Helical minibinder design against a Micromonas EF-hand protein

The binder covers a largely helical surface of an EF-hand domain-containing protein from Micromonas, where hydrophobic side chains are bordered by charged ones. The starting design has 67 residues and lays two helices against this surface. Every structure and binding effect described here is inferred by computation, and none has been measured.

Target sequence: MGCLISKETPTNAPAGRGPSALDVAQLKSYRDLFNRLDKNKDGKLTARELQEGALRELEFEATAKECKVLVDEVTSTGEVEFSEFLTVMCTGVGPAEEVLLRRFNSVRNKLKYHSADLVAVAG

Starting binder: SIKRRLRMLEMRFLKLFFEARLIKIIAKTKGIKAKKMIRELREDMREIMKMIREAEKELEEEEEEEQ

In silico complex, binder last:
């Protein structure tokens, strides 16, 4: 009894574009940052938590108004969940930043290949 | 070590993306802060490129030494 629904194509790379295009290591980094910003650990960030966390974790000053505008662009509730946080972080990426990110990902991929190559040789 | 370099780069990319996003918001209000943040963004991008080149060099040296 085979799968009757095959419109989704698992044979292709699962990565997309935008926030869902991040590799696993980048997602982990964003998750770790989000968790550190979320002081009360309720899985959501207010504009205040974003402001205070950006200064604490990234040494970057933003005003309360700026953080509120950021939050209001991705949610109507005033609180940002992780998926919306990814949208905030990834939406401002321009061509120059993308070039840097692609070169960084190339370095990561070489490291992953190197680790896999060592395992294959040992095995 | 290369793993430490990659972790530092990830944090710098997170900061860079946050800076870029805020510049778009601040550009609507214009002013001295927007110019300062654009300058800081450019400086951070240069530092990131430098760190990437160092990581690439370290990886290449490790590959050559393993032969």
């Amino acid at each position: 009894m085979g799968c009757l629904i095959s419109k989704e194509t698992p044979t292709n790379a699962p990565a997309g574009r935008g926030p869902s295009a991040l590799d696993v290591a980048q997602l982990k980094s964003y998750r770790d940052l989000f968790n550190r910003l979320d002081k009360n650990k309720d899985g959501k960030l207010t504009a205040r938590e974003l402001q205070e966390g950006a200064l604490r974790e990234l040494e970057f000053e933003a005003t309360a108004k700026e953080c509120k505008v950021l939050v209001d662009e991705v949610t109507s509730t005033g609180e940002v969940e992780f998926s919306e946080f990814l949208t905030v972080m990834c939406t401002g990426v321009g061509p120059a930043e993308e070039v840097l990110l692609r070169r960084f990902n190339s370095v990561r991929n070489k490291l992953k290949y190197h680790s896999a190559d060592l395992v294959a040789v040992a095995g | 070590s290369i793993k430490r370099r990659l972790r530092m780069l990830e944090m710098r990319f997170l900061k860079l993306f946050f800076e870029a996003r805020l510049i778009k918001i601040i550009a609507k209000t214009k002013g001295i802060k927007a110019k300062k943040m654009i300058r800081e963004l450019r400086e951070d991008m240069r530092e990131i490129m430098k760190m990437i080149r160092e990581a690439e060099k370290e990886l290449e040296e490790e590959e050559e030494e393993e032969q």

Binder helix 1 runs from target Leu111 and Phe104, past Tyr30 and Met89, to Phe60 and Leu70. Helix 2 returns along target Ala96, Leu100, Arg103 and Val107. Each mutant is made from, and compared with, the parent sequence, meaning the best design up to that point. All changes are in the binder.

1. Leu6Tyr + Ile26Asn. At opposite ends of helix 1, Leu6 touches target Phe104 and Leu111, and Ile26 touches target Glu66. The mutant comes out behind in the prediction. Tyr6 also reaches target Val107 and Arg108, and Asn26 hydrogen-bonds to target Glu66, but binder Phe18 loses target Leu58 and binder Met37 loses target Phe60. The gains at the ends may cost hydrophobic packing elsewhere.

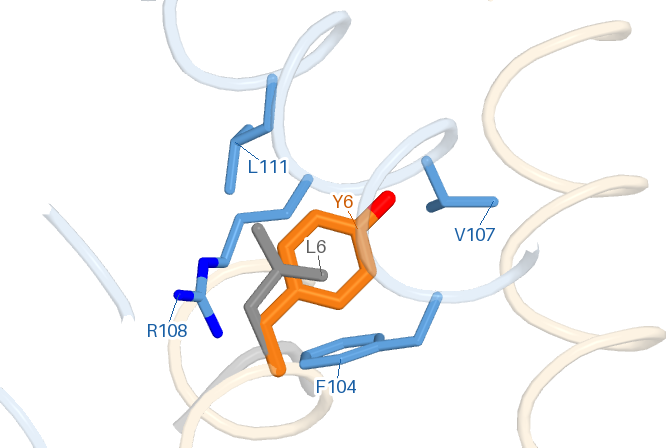
Leu6Tyr, with the old side chain in gray, the new one in orange, and target Phe104, Val107, Arg108 and Leu111 in blue. Dashes in these pictures mark polar contacts in a single prediction; some don't hold up in repeat predictions, and the text doesn't count them.

2. Leu14Ile + Phe17Leu. Both residues sit midway along helix 1 against target Tyr30 and Met89, with Phe17 also meeting target Val93 and Leu101. Predicted binding is much weaker, and no reliable bound structure emerges. Both replacements are hydrophobic, which suggests that shape or size matters at one or both positions.

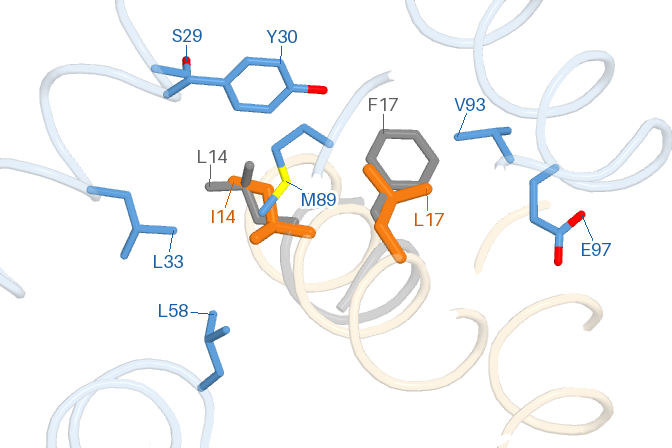
Leu14Ile + Phe17Leu near target Tyr30, Leu33, Met89 and Val93.

3. Leu22Val. Leu22, in helix 1, rests against target Phe60 and Leu70. The predicted effect is large and positive, and this mutant becomes the parent sequence. Val22 keeps target Phe60 and meets Glu66 in place of Leu70, while binder Phe17 gains target Glu97. The shorter side chain may let the whole helix seat more comfortably.

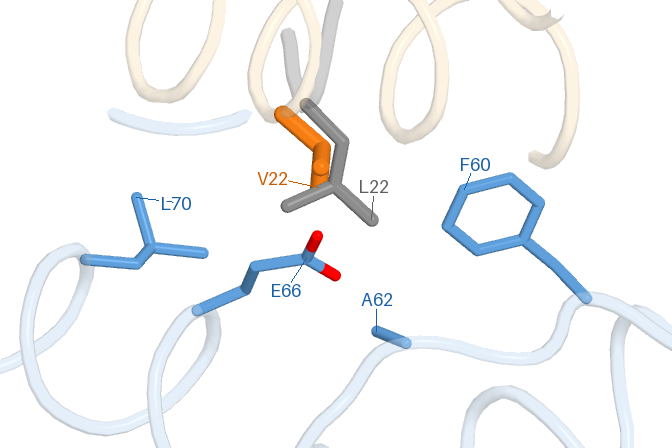
Leu22Val beside target Phe60, Ala62, Glu66 and Leu70.

4. Glu10Pro + Lys15Arg + Glu66Phe. In helix 1, Glu10 touches target Phe104 and Lys15 lies across target Leu58 and Phe60. Binder Glu66, at the end of helix 2, grazes target His114. Predicted binding is weaker. Pro10 keeps the Phe104 contact and Phe66 reaches target Leu118, but Arg15 only brushes target Leu58 and Glu59. Helix strain from proline or looser packing at position 15 could be responsible.

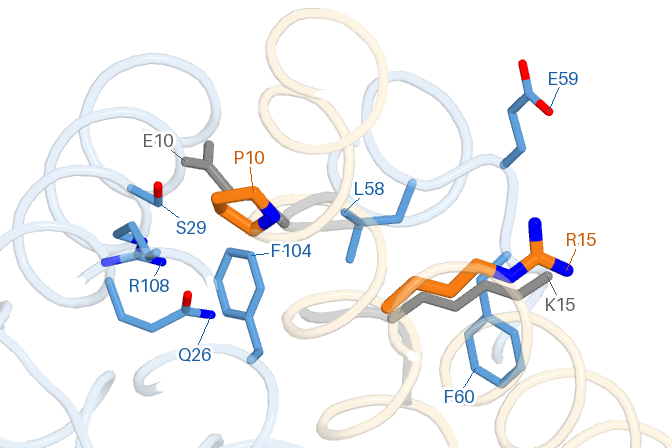
Glu10Pro + Lys15Arg with target Ser29, Leu58, Glu59, Phe60 and Phe104.

5. Phe18Ile + Ala20Val + Ile52Lys. Phe18 nestles among target Ala54, Leu58, Phe60, Leu70 and Met89, and Ala20 faces target Gly92. In helix 2, Ile52 touches target Arg103 and Phe104. This mutant falls far behind in the prediction, and its placement is uncertain. Removing a well-enclosed ring, crowding the glycine and putting a positive charge beside arginine are all plausible causes.

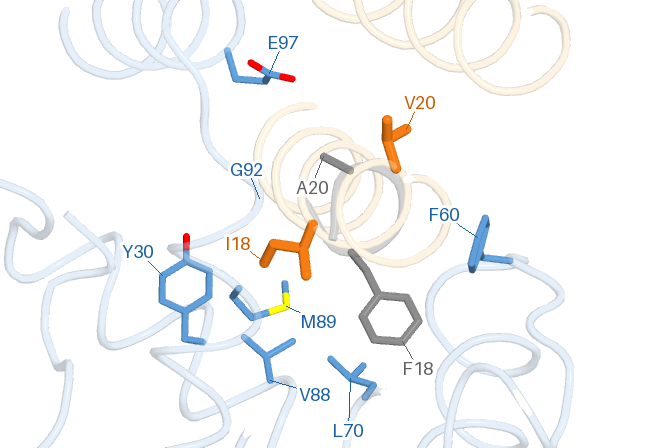
Phe18Ile + Ala20Val, laid onto the parent's pose, with target Phe60, Leu70, Met89 and Gly92.

6. Lys15Phe + Met49Asp + Ile52Tyr. Lys15 contacts target Leu58 and Phe60, while Met49 and Ile52 of helix 2 together cover target Leu100, Arg103 and Phe104. The predicted effect is strongly negative. There is no dependable complex to inspect, but aspartate would be costly to bury against leucine, and either new ring might be too bulky.

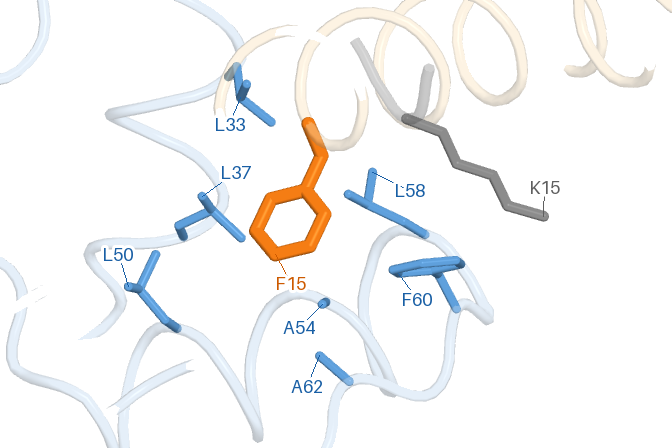
Lys15Phe with target Leu33, Ala54, Leu58 and Phe60.

7. Glu10Arg + Ile25Val + Leu59Ala. Glu10 touches target Phe104, Ile25 touches target Val69 and Leu70, and Leu59, late in helix 2, touches target Val107. The prediction puts the mutant behind. The binder docks differently: Arg10 forms a salt bridge with target Glu73, Val25 moves to target Arg36, and Ala59 has no lasting partner. Reversing the charge at position 10 may favor this other arrangement.

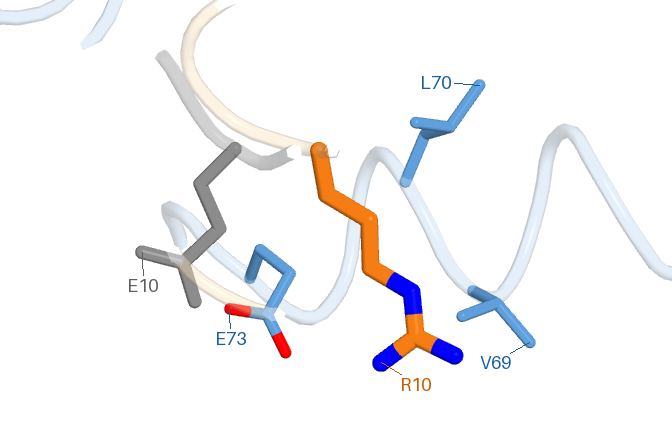
Glu10Arg, with the old binder laid onto the new pose, beside target Val69, Leu70 and Glu73.

8. Glu10His + Leu59Tyr. The old residues meet target Phe104 and Val107, respectively. The predicted effect is negative. His10 leaves Phe104 and hydrogen-bonds to target Ser29, and Tyr59 lies on target Lys110 and Leu111. Binder Leu6 trades target Leu111 for Tyr113 and Leu118, and binder Phe17 loses target Glu97, so the rearranged interface may fit less well.

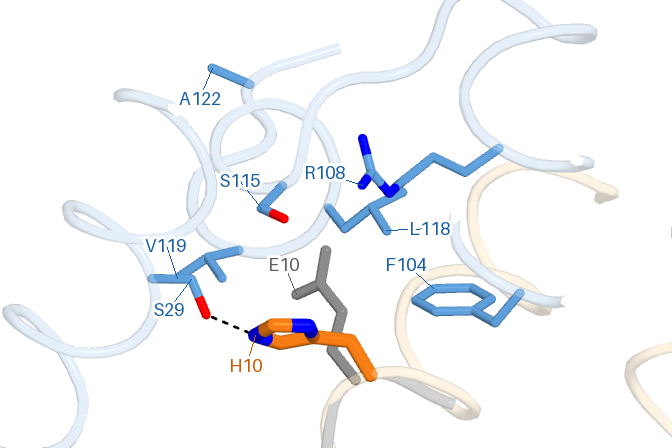
Glu10His with target Ser29, Phe104, Arg108 and Leu118.

9. Glu10Asp + Met45Ala. Glu10 lies against target Phe104, and Met45 in helix 2 covers target Ala96 and Leu100. Binding is predicted to be weaker. Asp10 gains hydrogen bonds to target Ser29 and Tyr30 and a salt bridge to target Arg108, but Ala45 scarcely reaches Leu100, and binder Phe17 loses target Tyr30 and Glu97. The lost packing may outweigh the new polar contacts.

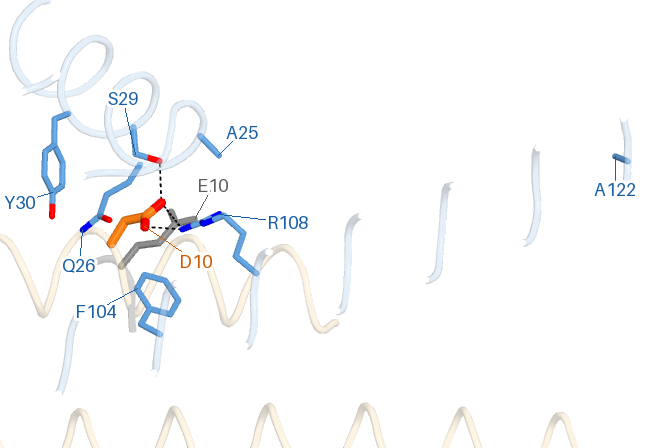
Glu10Asp among target Gln26, Ser29, Tyr30, Phe104 and Arg108.

10. Val22Pro. Val22 sits against target Phe60 and Glu66. Predicted binding is far weaker, and the binder cannot be placed with confidence. Proline lacks the backbone hydrogen that a helix needs, so it probably distorts helix 1 within the interface.

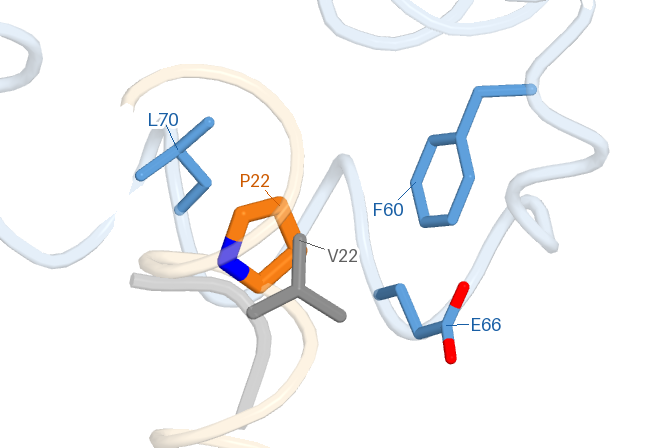
Val22Pro beside target Phe60, Glu66 and Leu70.

11. Leu9Ile + Phe13Leu. A turn apart in helix 1, both residues touch target Phe104, and Phe13 also meets target Leu100 and Leu101. The mutant comes out ahead in the prediction and becomes the parent sequence. The new side chains keep these contacts except Leu101. Binder Glu10, Phe18 and Ile52 gain packing against target Ser29, Val88 and Leu100, respectively. Less bulk at position 13 may allow a closer fit, although neither change is tested alone.

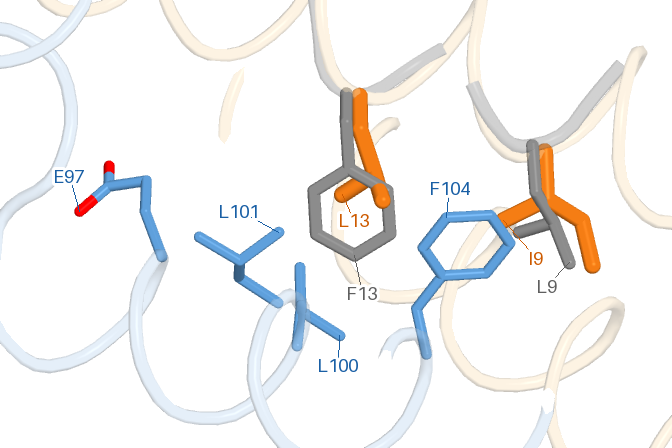
Leu9Ile + Phe13Leu against target Glu97, Leu100, Leu101 and Phe104.

12. Leu59Val. In the current parent sequence, Leu59 touches target Lys110. Predicted binding is essentially unchanged, so leucine stays. Val59 keeps the contact, while binder Glu66 loses a hydrogen bond to target His114. This edge of the interface seems to tolerate a smaller hydrophobic residue.

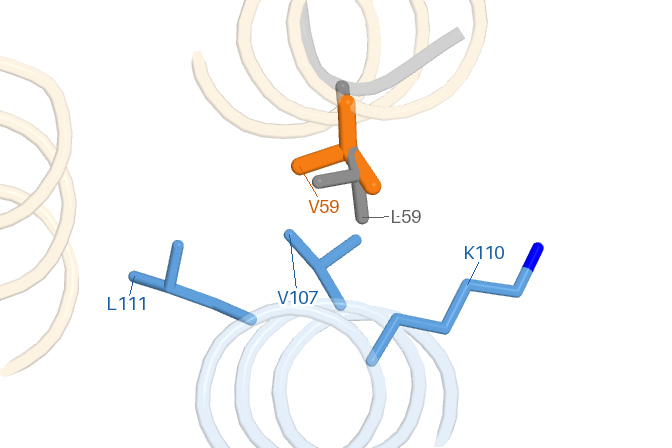
Leu59Val near target Val107, Lys110 and Leu111.

13. Leu14Met + Ile25Val. Leu14 fits against target Tyr30, Leu33 and Met89, and Ile25 against target Val69 and Leu70. The pair has a negative predicted effect. Val25 retains its partners, but Met14 loses target Met89 and binder Phe17 loses target Tyr30. Unbranched methionine may fill this site less well than leucine, though the valine could also contribute.

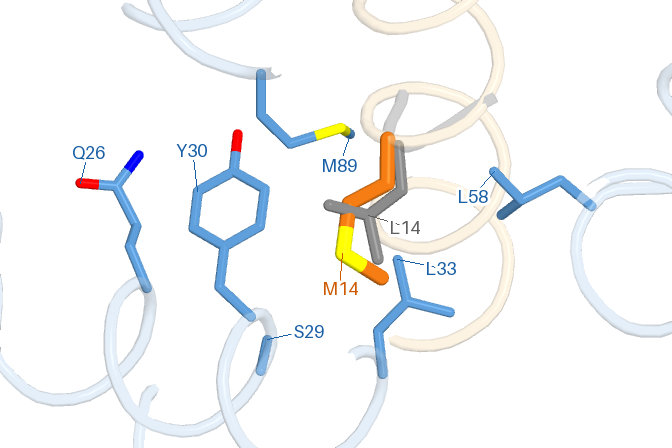
Leu14Met with target Tyr30, Leu33, Leu58 and Met89.

14. Ile25Val + Ala55Gly. Ile25 contacts target Val69 and Leu70, while Ala55 in helix 2 just grazes target Val107. In the prediction, this mutant comes out behind. The contacts stay the same and do not explain the result. Valine may bury less surface, or glycine may destabilize the helix.

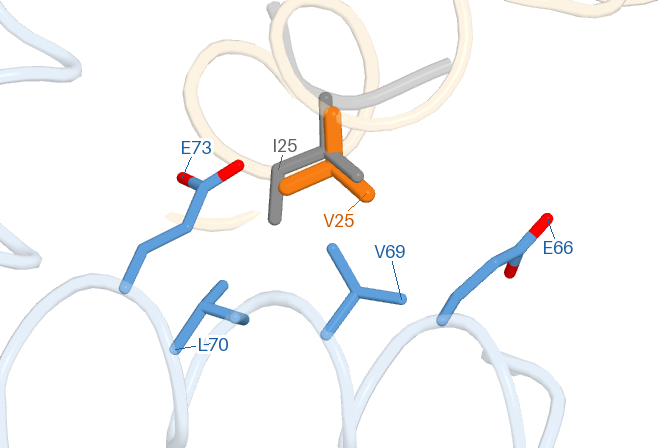
Ile25Val beside target Glu66, Val69, Leu70 and Glu73.

15. Lys33Arg + Met45Arg + Glu63Leu. Along helix 2, Lys33 forms a salt bridge with target Glu66, Met45 covers target Ala96 and Leu100, and Glu63 brushes target Lys110. Predicted binding is stronger, and all three changes enter the parent sequence. Arg33 keeps the bridge, touches target Thr63 and hydrogen-bonds to the backbone of target Glu61. Arg45 preserves methionine's packing and adds a salt bridge to target Glu97, while Leu63 rests on target His114. Arginine's long stem and charged tip seem suited to these acidic borders, but no single change can be credited.

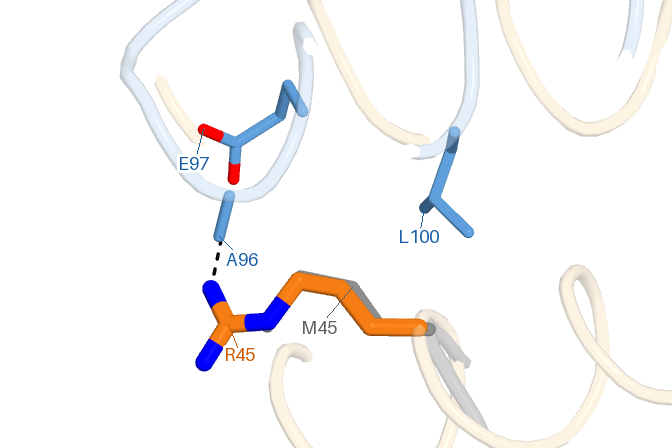
Met45Arg with target Ala96, Glu97 and Leu100.

16. Glu10Gln. Glu10 now touches target Phe104, hydrogen-bonds to target Ser29 and forms a salt bridge with target Arg108. The mutant comes out about level in the prediction, so glutamate stays. Gln10 still touches Ser29 and Phe104 and makes a hydrogen bond to Arg108, suggesting that a negative charge is dispensable here.

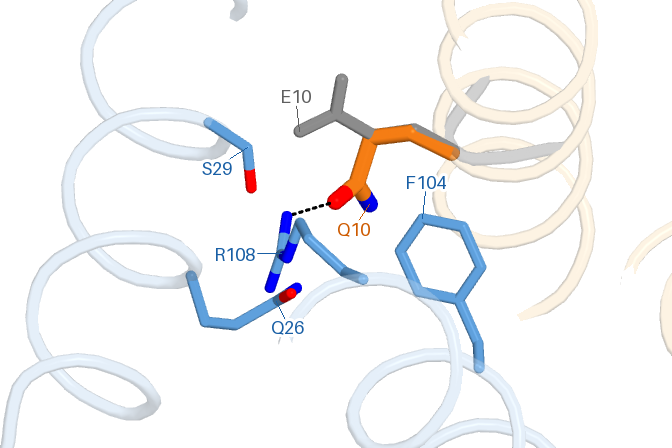
Glu10Gln among target Gln26, Ser29, Phe104 and Arg108.

The best design overall is mutant 15, which carries Leu9Ile + Phe13Leu + Leu22Val + Lys33Arg + Met45Arg + Glu63Leu. It comes out far ahead of the starting design in the prediction, with a confidently modelled interface.

Final binder: SIKRRLRMIEMRLLKLFFEARVIKIIAKTKGIRAKKMIRELREDRREIMKMIREAEKELEEELEEEQ

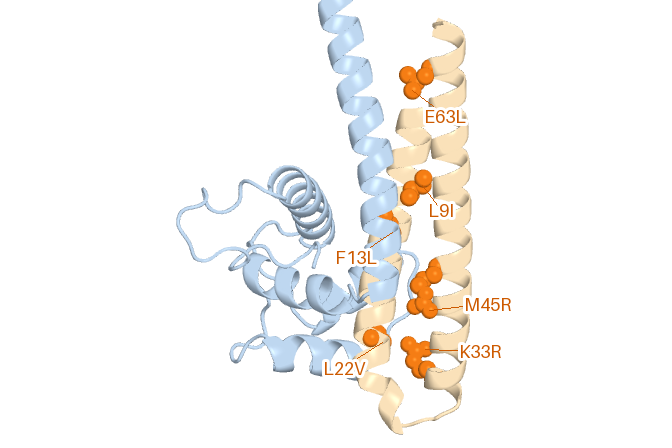
The final complex, with the target in pale blue, the binder in pale orange and the side chains that differ from the start as orange spheres.

The predictions favor a closely fitted hydrophobic face on helix 1. Binder Leu14 and Phe17 cover the area around target Tyr30, Phe18 sits among target Phe60, Leu70 and Met89, and Ile25 covers target Val69. Every mutant altering these residues falls behind, though always with more than one change. Moderate size is favored beside them, most clearly valine at binder position 22, and also Ile9 with Leu13 against target Phe104.

On helix 2, the favored design keeps hydrophobic Met49 and Ile52 over target Leu100. It combines arginines at positions 33 and 45, facing target Glu66 and Glu97, with leucine at 63. Binder position 59 accepts leucine or valine, and position 10 accepts glutamate or glutamine. The predictions argue against proline within helix 1 and, less directly, against glycine at 55, alanine at 45, a positive charge at 10 and charges at 49 or 52. New polar contacts appear most useful when the hydrophobic packing is preserved.